The target was a YtkA-like domain-containing protein from Brevibacillus.

Target sequence: MPKQQMKWLGWLGAIFLLLAVTGCGGSDKKAGNIELQATQDGYQAKLEIKPGIAGVNTYTVTITNDQAQAESGQGAVLHFEMPSMDTHGKSEKELKKKKEASWQESGPHIMMPGEWQSTLEWKDDQGKDHTFLYNYEIKE

Starting nanobody (VHH), numbered sequentially along the chain: QLQLVESGGGLVQAGGSMRLSCAASRNIENLEVGWHRQAPGKQRELVAKIYLDWPYYADSVKGRFTISRDNTKNTVYLQMNSLKVEDTAVYYCAAFDFDAAKDYWGQGTQVTVSS

Folding the sequences together gives this model.
């Protein structure tokens, strides 16, 4: 059908665009890195979860003060729980200090898909404790 | 099905130690397994649990209690040290299968700490 070749390319382009928009809204979202921010006591604490799945993840925390300067601190513990459950899925992990004023560790602390809550307990350079809260969803 | 059977409870004096055991009827390696307790007139509360090799403790027992397991014996342990009268309760072994979303409970064993 020769008169449909340019319409076919334009129609394929439009259908491809429509299918991409419609299809991308479904359940085919791949696992991806999760980046979360929380603010407390003049600090901003970024939590990264990679690859962002139910299973083993690497958790990376970086803290900046109110002048956007990185601060390492003296200790960091990350707590995990599912708000929809009474006791299941609760865990915690002491993070290890890394270069570039970051804290990191790995483990299977996200045990299933669903809504999760994490709490960071971070001790600043002067030994004062700070708590940051994150709510997020893990899809599968 | 999974059956859980506790043992090792009884009477102990304050400051003493006791070890609870929980025998499972099958492999528990990939389950969340642990201990809850219920004191008279109180709600059941989590004491300790372990998933894969990561333990979790209630604040009231941190530093005094240790959870462990032996996967070759399908057994979970709770070592209780520096016992206090407020540790008196029925202790329940519990397991949770995240894939099936299913709880399993033992019958409980009484722990009584006398002053």
């Amino acid at each position: 059908m020769p008169k449909q070749q340019m319409k076919w390319l334009g129609w394929l382009g439009a259908i491809f665009l429509l299918l991409a928009v419609t299809g991308c809204g479904g359940s085919d979202k791949k696992a991806g890195n999760i980046e979360l921010q929380a603010t407390q006591d003049g600090y901003q604490a970024k939590l990264e979860i990679k690859p962002g799945i139910a299973g083993v993840n690497t958790y990376t925390v970086t803290i900046t003060n109110d002048q956007a300067q990185a601060e390492s601190g003296q200790g960091a513990v990350l707590h995990f729980e599912m708000p929809s459950m009474d006791t299941h899925g609760k865990s915690e992990k002491e993070l290890k200090k890394k270069k570039e004023a970051s804290w990191q560790e790995s483990g299977p602390h996200i045990m299933m898909p669903g809504e999760w809550q994490s709490t960071l307990e971070w001790k600043d350079d002067q030994g004062k404790d700070h708590t940051f809260l994150y709510n997020y969803e893990i899809k599968e | 099905q999974l059956q859980l059977v506790e043992s090792g409870g009884g009477l102990v004096q304050a400051g003493g130690s006791m070890r609870l055991s929980c025998a499972a009827s099958r492999n528990i390696e990939n389950l969340e397994v642990g201990w809850h307790r219920q004191a008279p007139g109180k709600q059941r509360e989590l004491v300790a649990k372990i998933y894969l090799d990561w333990p979790y403790y209630a604040d009231s027992v941190k530093g005094r209690f240790t959870i462990s397991r032996d996967n070759t014996k399908n057994t979970v342990y709770l070592q209780m040290n520096s016992l206090k009268v407020e540790d008196t309760a029925v202790y329940y072994c519990a397991a949770f299968d995240f894939d099936a979303a299913k709880d399993y409970w033992g019958q409980g064993t009484q722990v009584t700490v006398s002053s």

All structures and outcomes below reflect how a structure prediction model saw the interface, and none was measured in a laboratory.

## Variant 1: K49N

The CDR2 mutation K49N was predicted to strengthen binding. Binder Lys49 had hydrogen-bonded to the backbone of target Thr87 and lain against target Lys90. Asn49 kept the hydrogen bond without touching Lys90, and binder framework residue His36 gained a contact with Thr87. A short, neutral amide may have provided the same bond while avoiding two neighboring positive charges. This variant became the current lead.

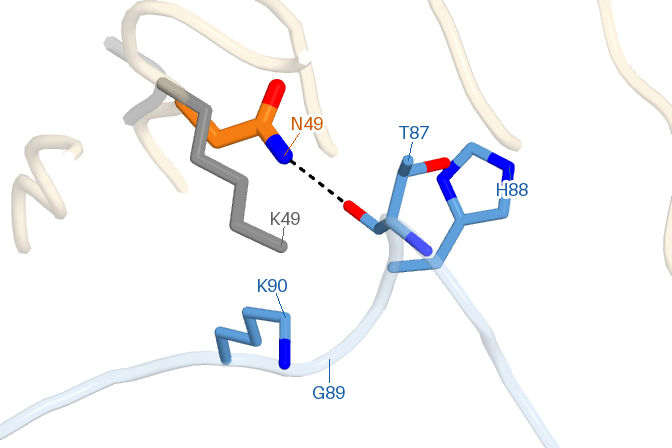
K49N is shown with the old side chain in gray, the new one in orange, and target Thr87, His88, Gly89 and Lys90 in blue. Here and below, any dashes link polar atoms that lie close in one sampled model; a bond that most other predictions lack is treated as absent in the text.

## Variant 2: Y51M and F96Y

With Y51M in CDR2 and F96Y in CDR3, predicted affinity was much lower than for the current lead. Both new residues kept their predecessors' partners, binder Met51 meeting target Met111 and binder Tyr96 meeting target Met85 and His88. Binder framework residue Leu46 lost its contact with target Thr87. These small differences did not explain so large a drop, and the pair alone could not show which mutation was responsible.

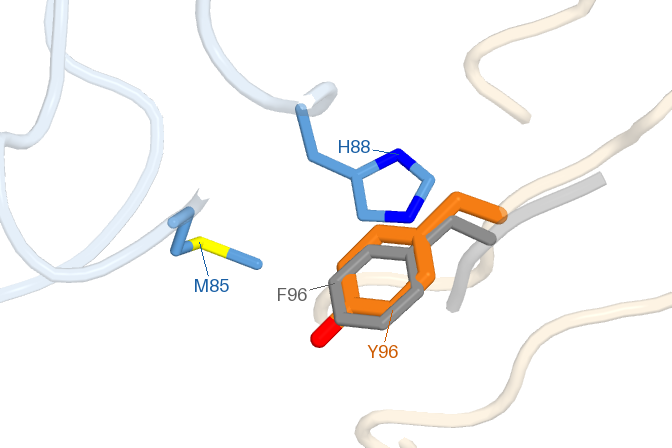
F96Y is shown beside target Met85 and His88.

## Variant 3: E32S

E32S, in CDR1, made the nanobody far less likely to bind, by the model. Binder Glu32 had rested against target His88 and hydrogen-bonded both to that residue and to the backbone of target Gly89. The serine variant could not be placed reliably on the target. Serine is uncharged and considerably shorter, so it probably could not reproduce the carboxylate's hold on this loop.

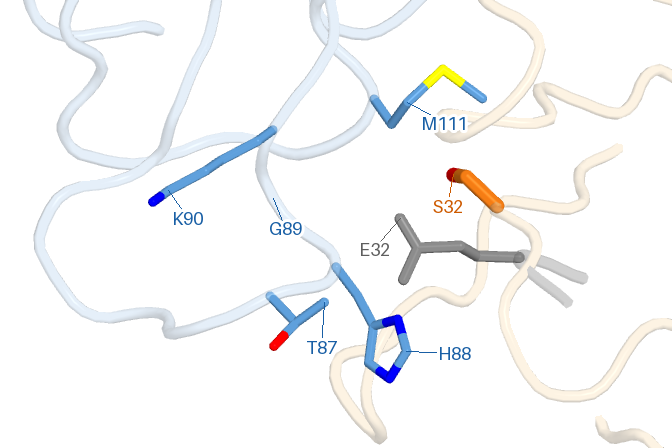
E32S is shown with target Thr87, His88, Gly89, Lys90 and Met111.

## Variant 4: Y51M

The variant carrying Y51M alone was predicted to bind much more weakly than the current lead. Binder Met51 still touched target Met111, but binder Leu46 again lost contact with target Thr87. A flat, rigid ring may have suited the target methionine better than a flexible chain, as sulfur often packs favorably against aromatic groups. Y51M was thus sufficient for a large loss like that of variant 2, leaving the effect of F96Y unresolved.

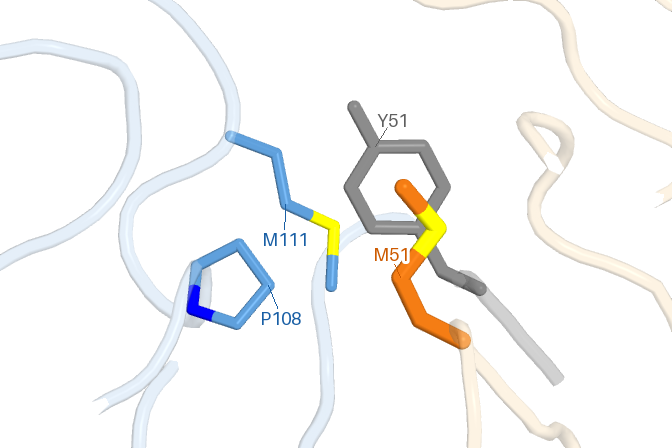
Y51M is shown near target Pro108 and Met111.

## Variant 5: Y56N

Predicted affinity was lower after the CDR2 mutation Y56N. Binder Tyr56 had lain across Lys90 and Ser91 on a target strand, whereas Asn56 reached only Lys90. The small, polar amide presumably covered less of the strand and offered a poorer surface for the hydrocarbon portion of the lysine side chain.

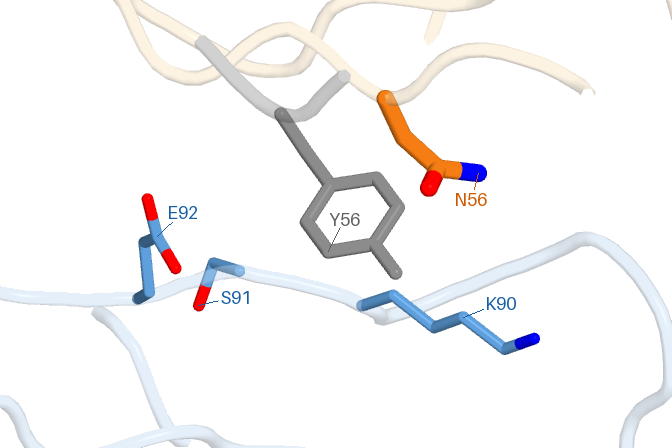
Y56N is shown alongside target Lys90, Ser91 and Glu92.

## Variant 6: L52I

L52I, also in CDR2, left predicted affinity essentially unchanged. Binder Leu52 and its replacement both sat against target Pro108. The two side chains are similar in size and hydrophobicity, and this contact appeared to tolerate their different branching. The current lead kept leucine.

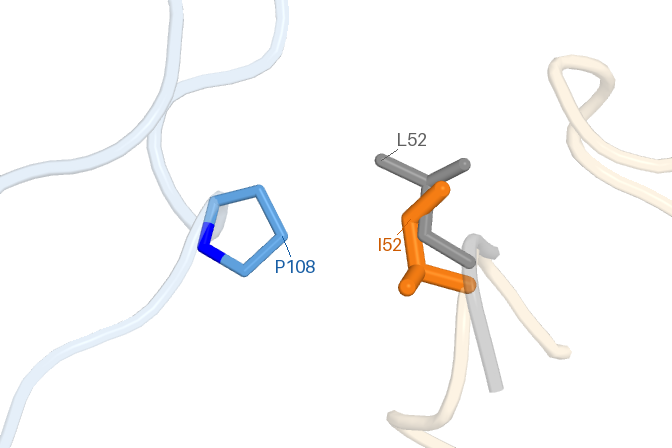
L52I is shown next to target Pro108.

## Variant 7: Y51R and W54P

Together, the CDR2 mutations Y51R and W54P were predicted to weaken binding greatly. In the current lead, binder Tyr51 contacted target Met111, and binder Trp54 spanned target Lys93, Pro108 and His109. No dependable arrangement of the complex emerged for the variant. Arginine may have brought charge to a nonpolar contact, while proline removed a broad ring and could have distorted the loop. Their contributions were not separated.

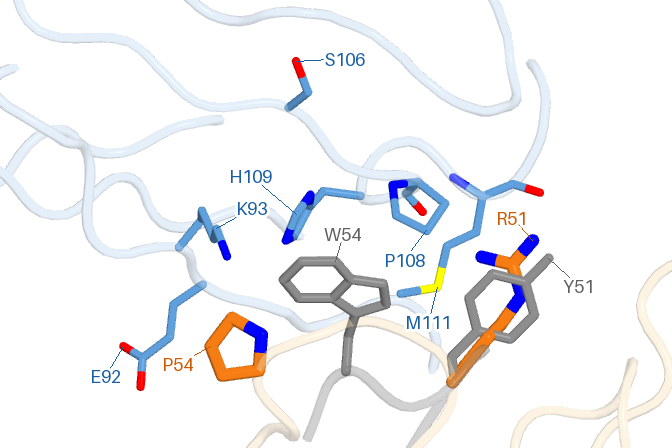
W54P and Y51R are shown with the variant laid onto the earlier design's pose, near target Lys93, Pro108, His109 and Met111.

## Variant 8: F98Y

By the model, the nanobody was less likely to bind with F98Y in CDR3. Binder Phe98 had nestled against target Gly89, Met111 and Met112. Tyr98 retained both methionine contacts and formed a hydrogen bond to the Gly89 backbone. However, target Thr87 lost its contact with binder Leu46 and its backbone hydrogen bond to binder Asn49. Accommodating the hydroxyl may have cost more in neighboring interactions than the new bond returned.

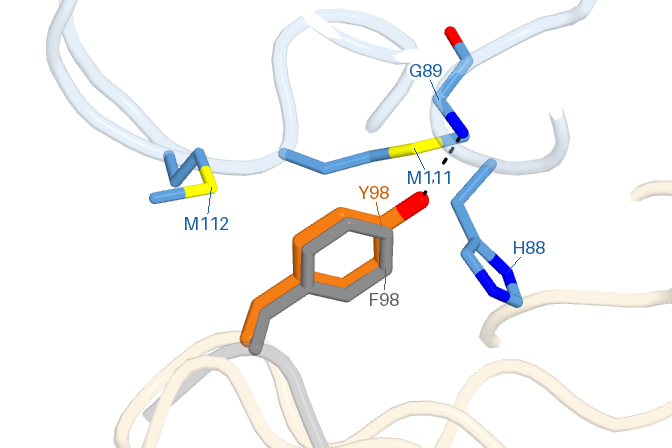
F98Y is shown among target His88, Gly89, Met111 and Met112.

## Variant 9: W54R

W54R lowered predicted affinity relative to the current lead. Binder Arg54 kept the tryptophan's contact with target His109 and reached target Ser91, but gave up target Lys93 and Pro108. Elsewhere, binder Tyr56 and Asp103 gained packing against target Glu92 and His88, respectively, while binder Asn49 lost its hydrogen bond to target Thr87. The loss of that bond and of nonpolar cover for Pro108 probably outweighed the gains, and a positive charge near target lysines may have added to the cost.

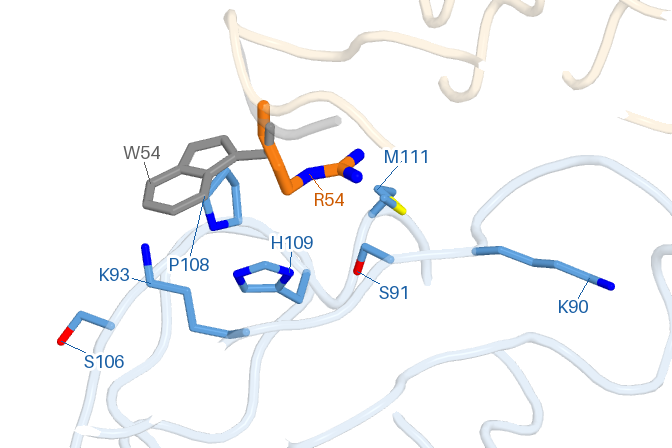
W54R is shown with nearby target residues, including Ser91, Lys93, Pro108 and His109.

## Variant 10: F98W

The F98W variant was predicted to bind far more weakly. Binder Trp98 preserved the phenylalanine's contacts with target Gly89, Met111 and Met112 and extended to target Met82, Met85 and His88. As with tyrosine at this position, though, binder Leu46 and Asn49 both lost their interactions with target Thr87. The two results suggested that a side chain larger than phenylalanine disturbed the adjacent fit, even when it touched more of the target.

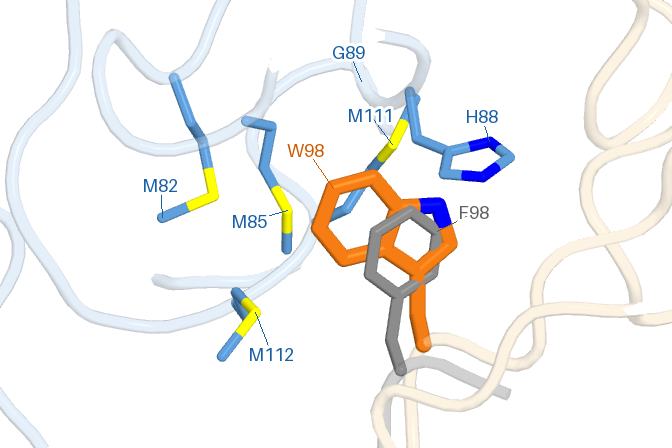
F98W is shown amid target Met82, Met85, His88, Gly89, Met111 and Met112.

## Variant 11: Y56M and D103A

Combining Y56M with the CDR3 mutation D103A made binding much less likely, by the model. Binder Tyr56 had covered target Lys90 and Ser91, and binder Asp103 had hydrogen-bonded to target His88. The variant's position on the target was too uncertain for new contacts to be assigned. Alanine cannot form the aspartate's side-chain bond and methionine lacks a flat ring, so either change or both could have been responsible.

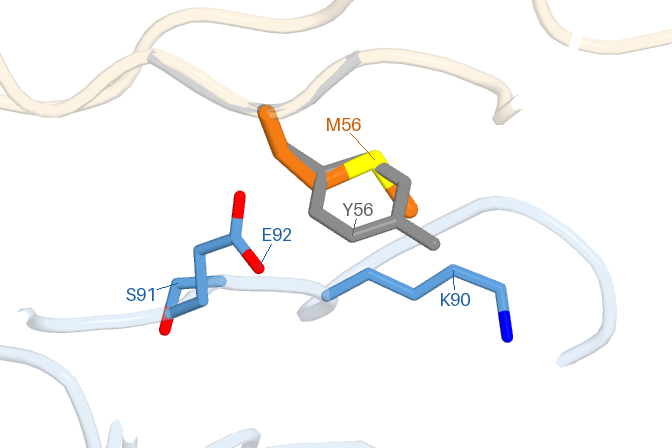
Y56M is shown with the variant laid onto the earlier design's pose, beside target Lys90, Ser91 and Glu92.

## Variant 12: W54Y and Y56F

With W54Y and Y56F, the nanobody was predicted to bind more tightly than the current lead. Binder Tyr54 held on to target Pro108 and His109 but no longer reached target Lys93. Binder Phe56 lay against target Lys90 and Ser91 as tyrosine had, so this packing did not require the hydroxyl. No new contact explained the gain, and neither mutation could be credited individually. Both joined K49N in the current lead.

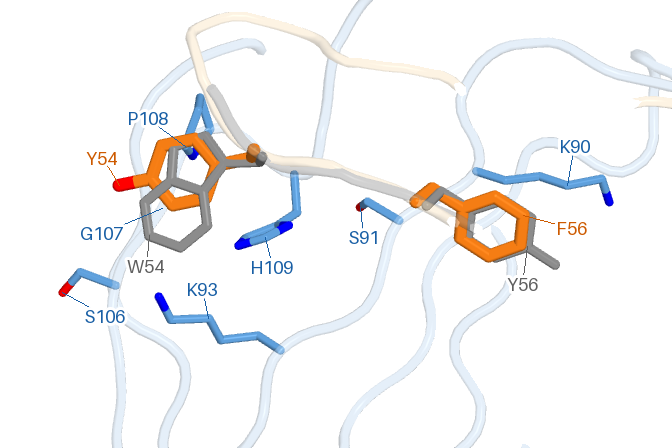
W54Y and Y56F are shown with target residues including Lys90, Ser91, Lys93, Pro108 and His109.

## Variant 13: Y54L

Predicted affinity was higher again with Y54L. Binder Leu54 met target Pro108 and His109, just as Tyr54 had, so the contact partners alone did not account for the difference. An aromatic ring was apparently unnecessary here, and a compact aliphatic group may have fitted the proline and histidine rings more comfortably. The current lead now carried Asn49, Leu54 and Phe56.

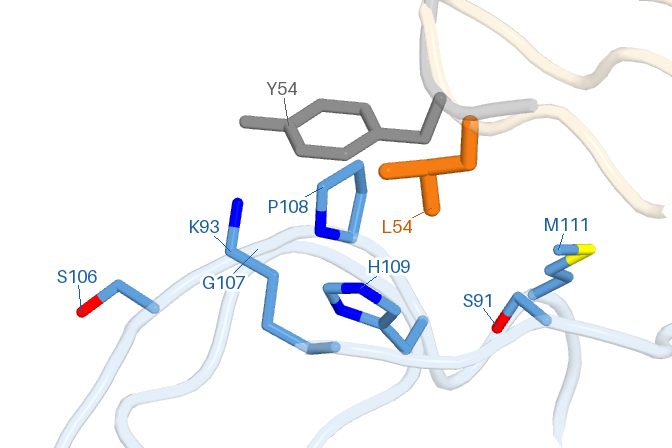
Y54L is shown near target Pro108, His109 and surrounding residues.

## Variant 14: F96Q

F96Q was predicted to weaken binding sharply. Binder Phe96 had been in contact with target Met85 and His88, whereas Gln96 kept only His88, and the nanobody shifted on the target. A flexible, polar amide was probably a poor substitute for the ring beside the methionine, and the movement suggested that Phe96 helped set the binder's orientation.

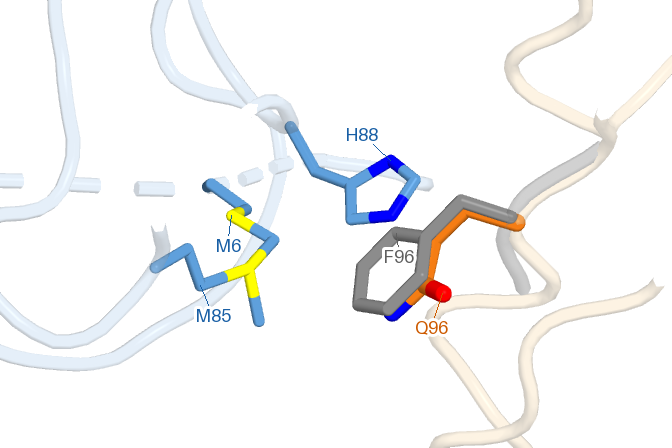
F96Q is shown with the old binder laid onto the new pose, together with target Met6, Met85 and His88.

## Variant 15: Y51I

The model judged the Y51I variant less likely to bind than the current lead. Binder Ile51 maintained the contact with target Met111, and binder Phe98 gained one with target Met85, so no missing contact explained the decline. Taken with Y51M, this implied that hydrophobicity alone was insufficient at position 51 and that the shape or chemistry of tyrosine mattered.

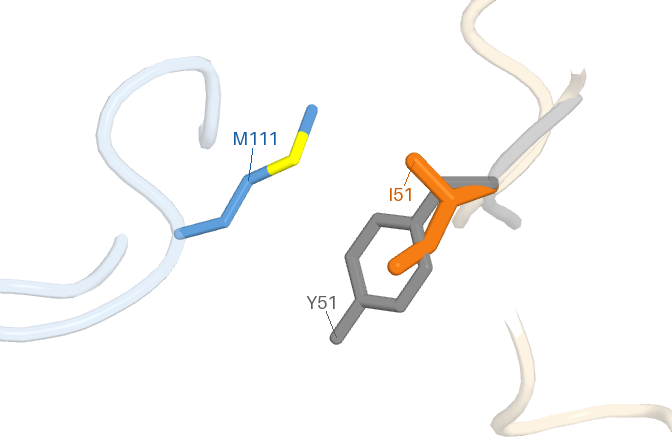
Y51I is shown beside target Met111, with the old binder laid onto the new pose.

## Variant 16: Y51R and L54K

Predicted affinity was far lower when Y51R was paired with L54K. Binder Tyr51 had leaned on target Met111, and binder Leu54 on target Pro108 and His109, but the model found no convincing placement for the variant. Both mutations put long, positively charged side chains at largely nonpolar contacts. Such a mismatch would agree with variants 7 and 9, although the share of each mutation was unknown.

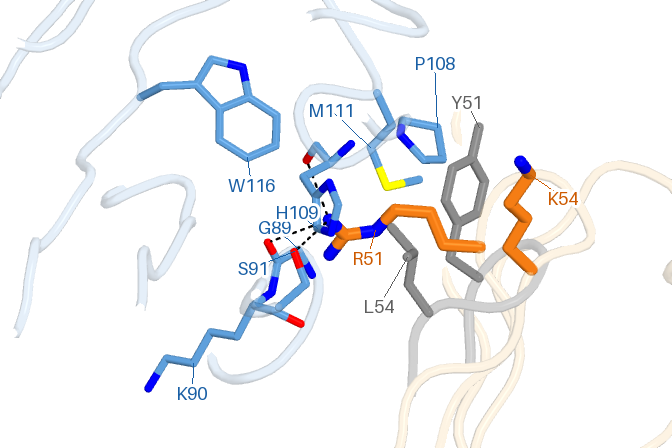
Y51R and L54K are shown with target residues including Lys90, Pro108, His109 and Met111.

## Variant 17: E32H and F56Q

The variant with E32H and F56Q was predicted to bind much more weakly than the current lead. Binder Glu32 had hydrogen-bonded to target His88 and the Gly89 backbone, while binder Phe56 by this stage touched only target Lys90. The modelled complex was too uncertain to describe their replacements' contacts. Histidine may have failed to replace the carboxylate, and glutamine to replace the ring, echoing E32S and Y56N. Neither mutation was carried forward.

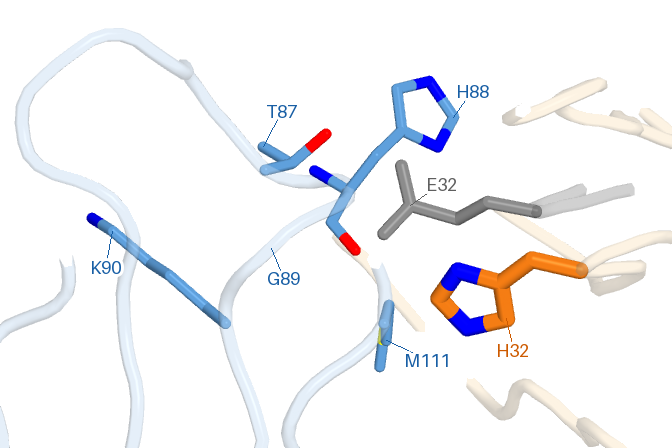
E32H is shown with target Thr87, His88, Gly89, Lys90 and Met111.

## Final design and interface preferences

Variant 13 was the best design overall. It differed from the starting nanobody by K49N, W54L and Y56F, its predicted affinity was much higher, and its interface was modelled with confidence.

Final sequence: QLQLVESGGGLVQAGGSMRLSCAASRNIENLEVGWHRQAPGKQRELVANIYLDLPFYADSVKGRFTISRDNTKNTVYLQMNSLKVEDTAVYYCAAFDFDAAKDYWGQGTQVTVSS

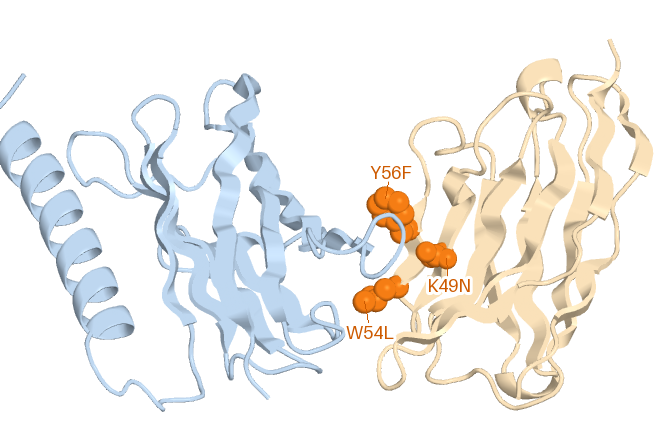
The whole final complex is shown with the target in pale blue, the binder in pale orange, and the side chains that differ from the start as orange spheres.

The predictions favored a binder that made polar contacts with the target loop from Thr87 to Gly89. Binder Glu32 bonded to target His88 and the Gly89 backbone, and a neutral asparagine at binder position 49 was preferred to lysine for bonding to the Thr87 backbone. Binder Asp103 also bonded to His88, although it was never changed alone, and binder His36 and Leu46 rested against Thr87.

Around these bonds, the model preferred uncharged side chains of particular sizes. Aromatic residues fared best at binder Tyr51 against target Met111, binder Phe56 against target Lys90, binder Phe96 against target Met85 and His88, and binder Phe98 against target Gly89, Met111 and Met112. Near target Pro108, aliphatic residues sufficed, with leucine the best of those tried at binder position 54 and either leucine or isoleucine serving at 52.

The predictions disfavored replacing binder Glu32 or Tyr51, placing positive charge at position 54, exchanging the rings at 56 or 96 for polar amides, and enlarging Phe98. Variants that gained contacts while losing the hydrogen bond to target Thr87 consistently had lower predicted affinity.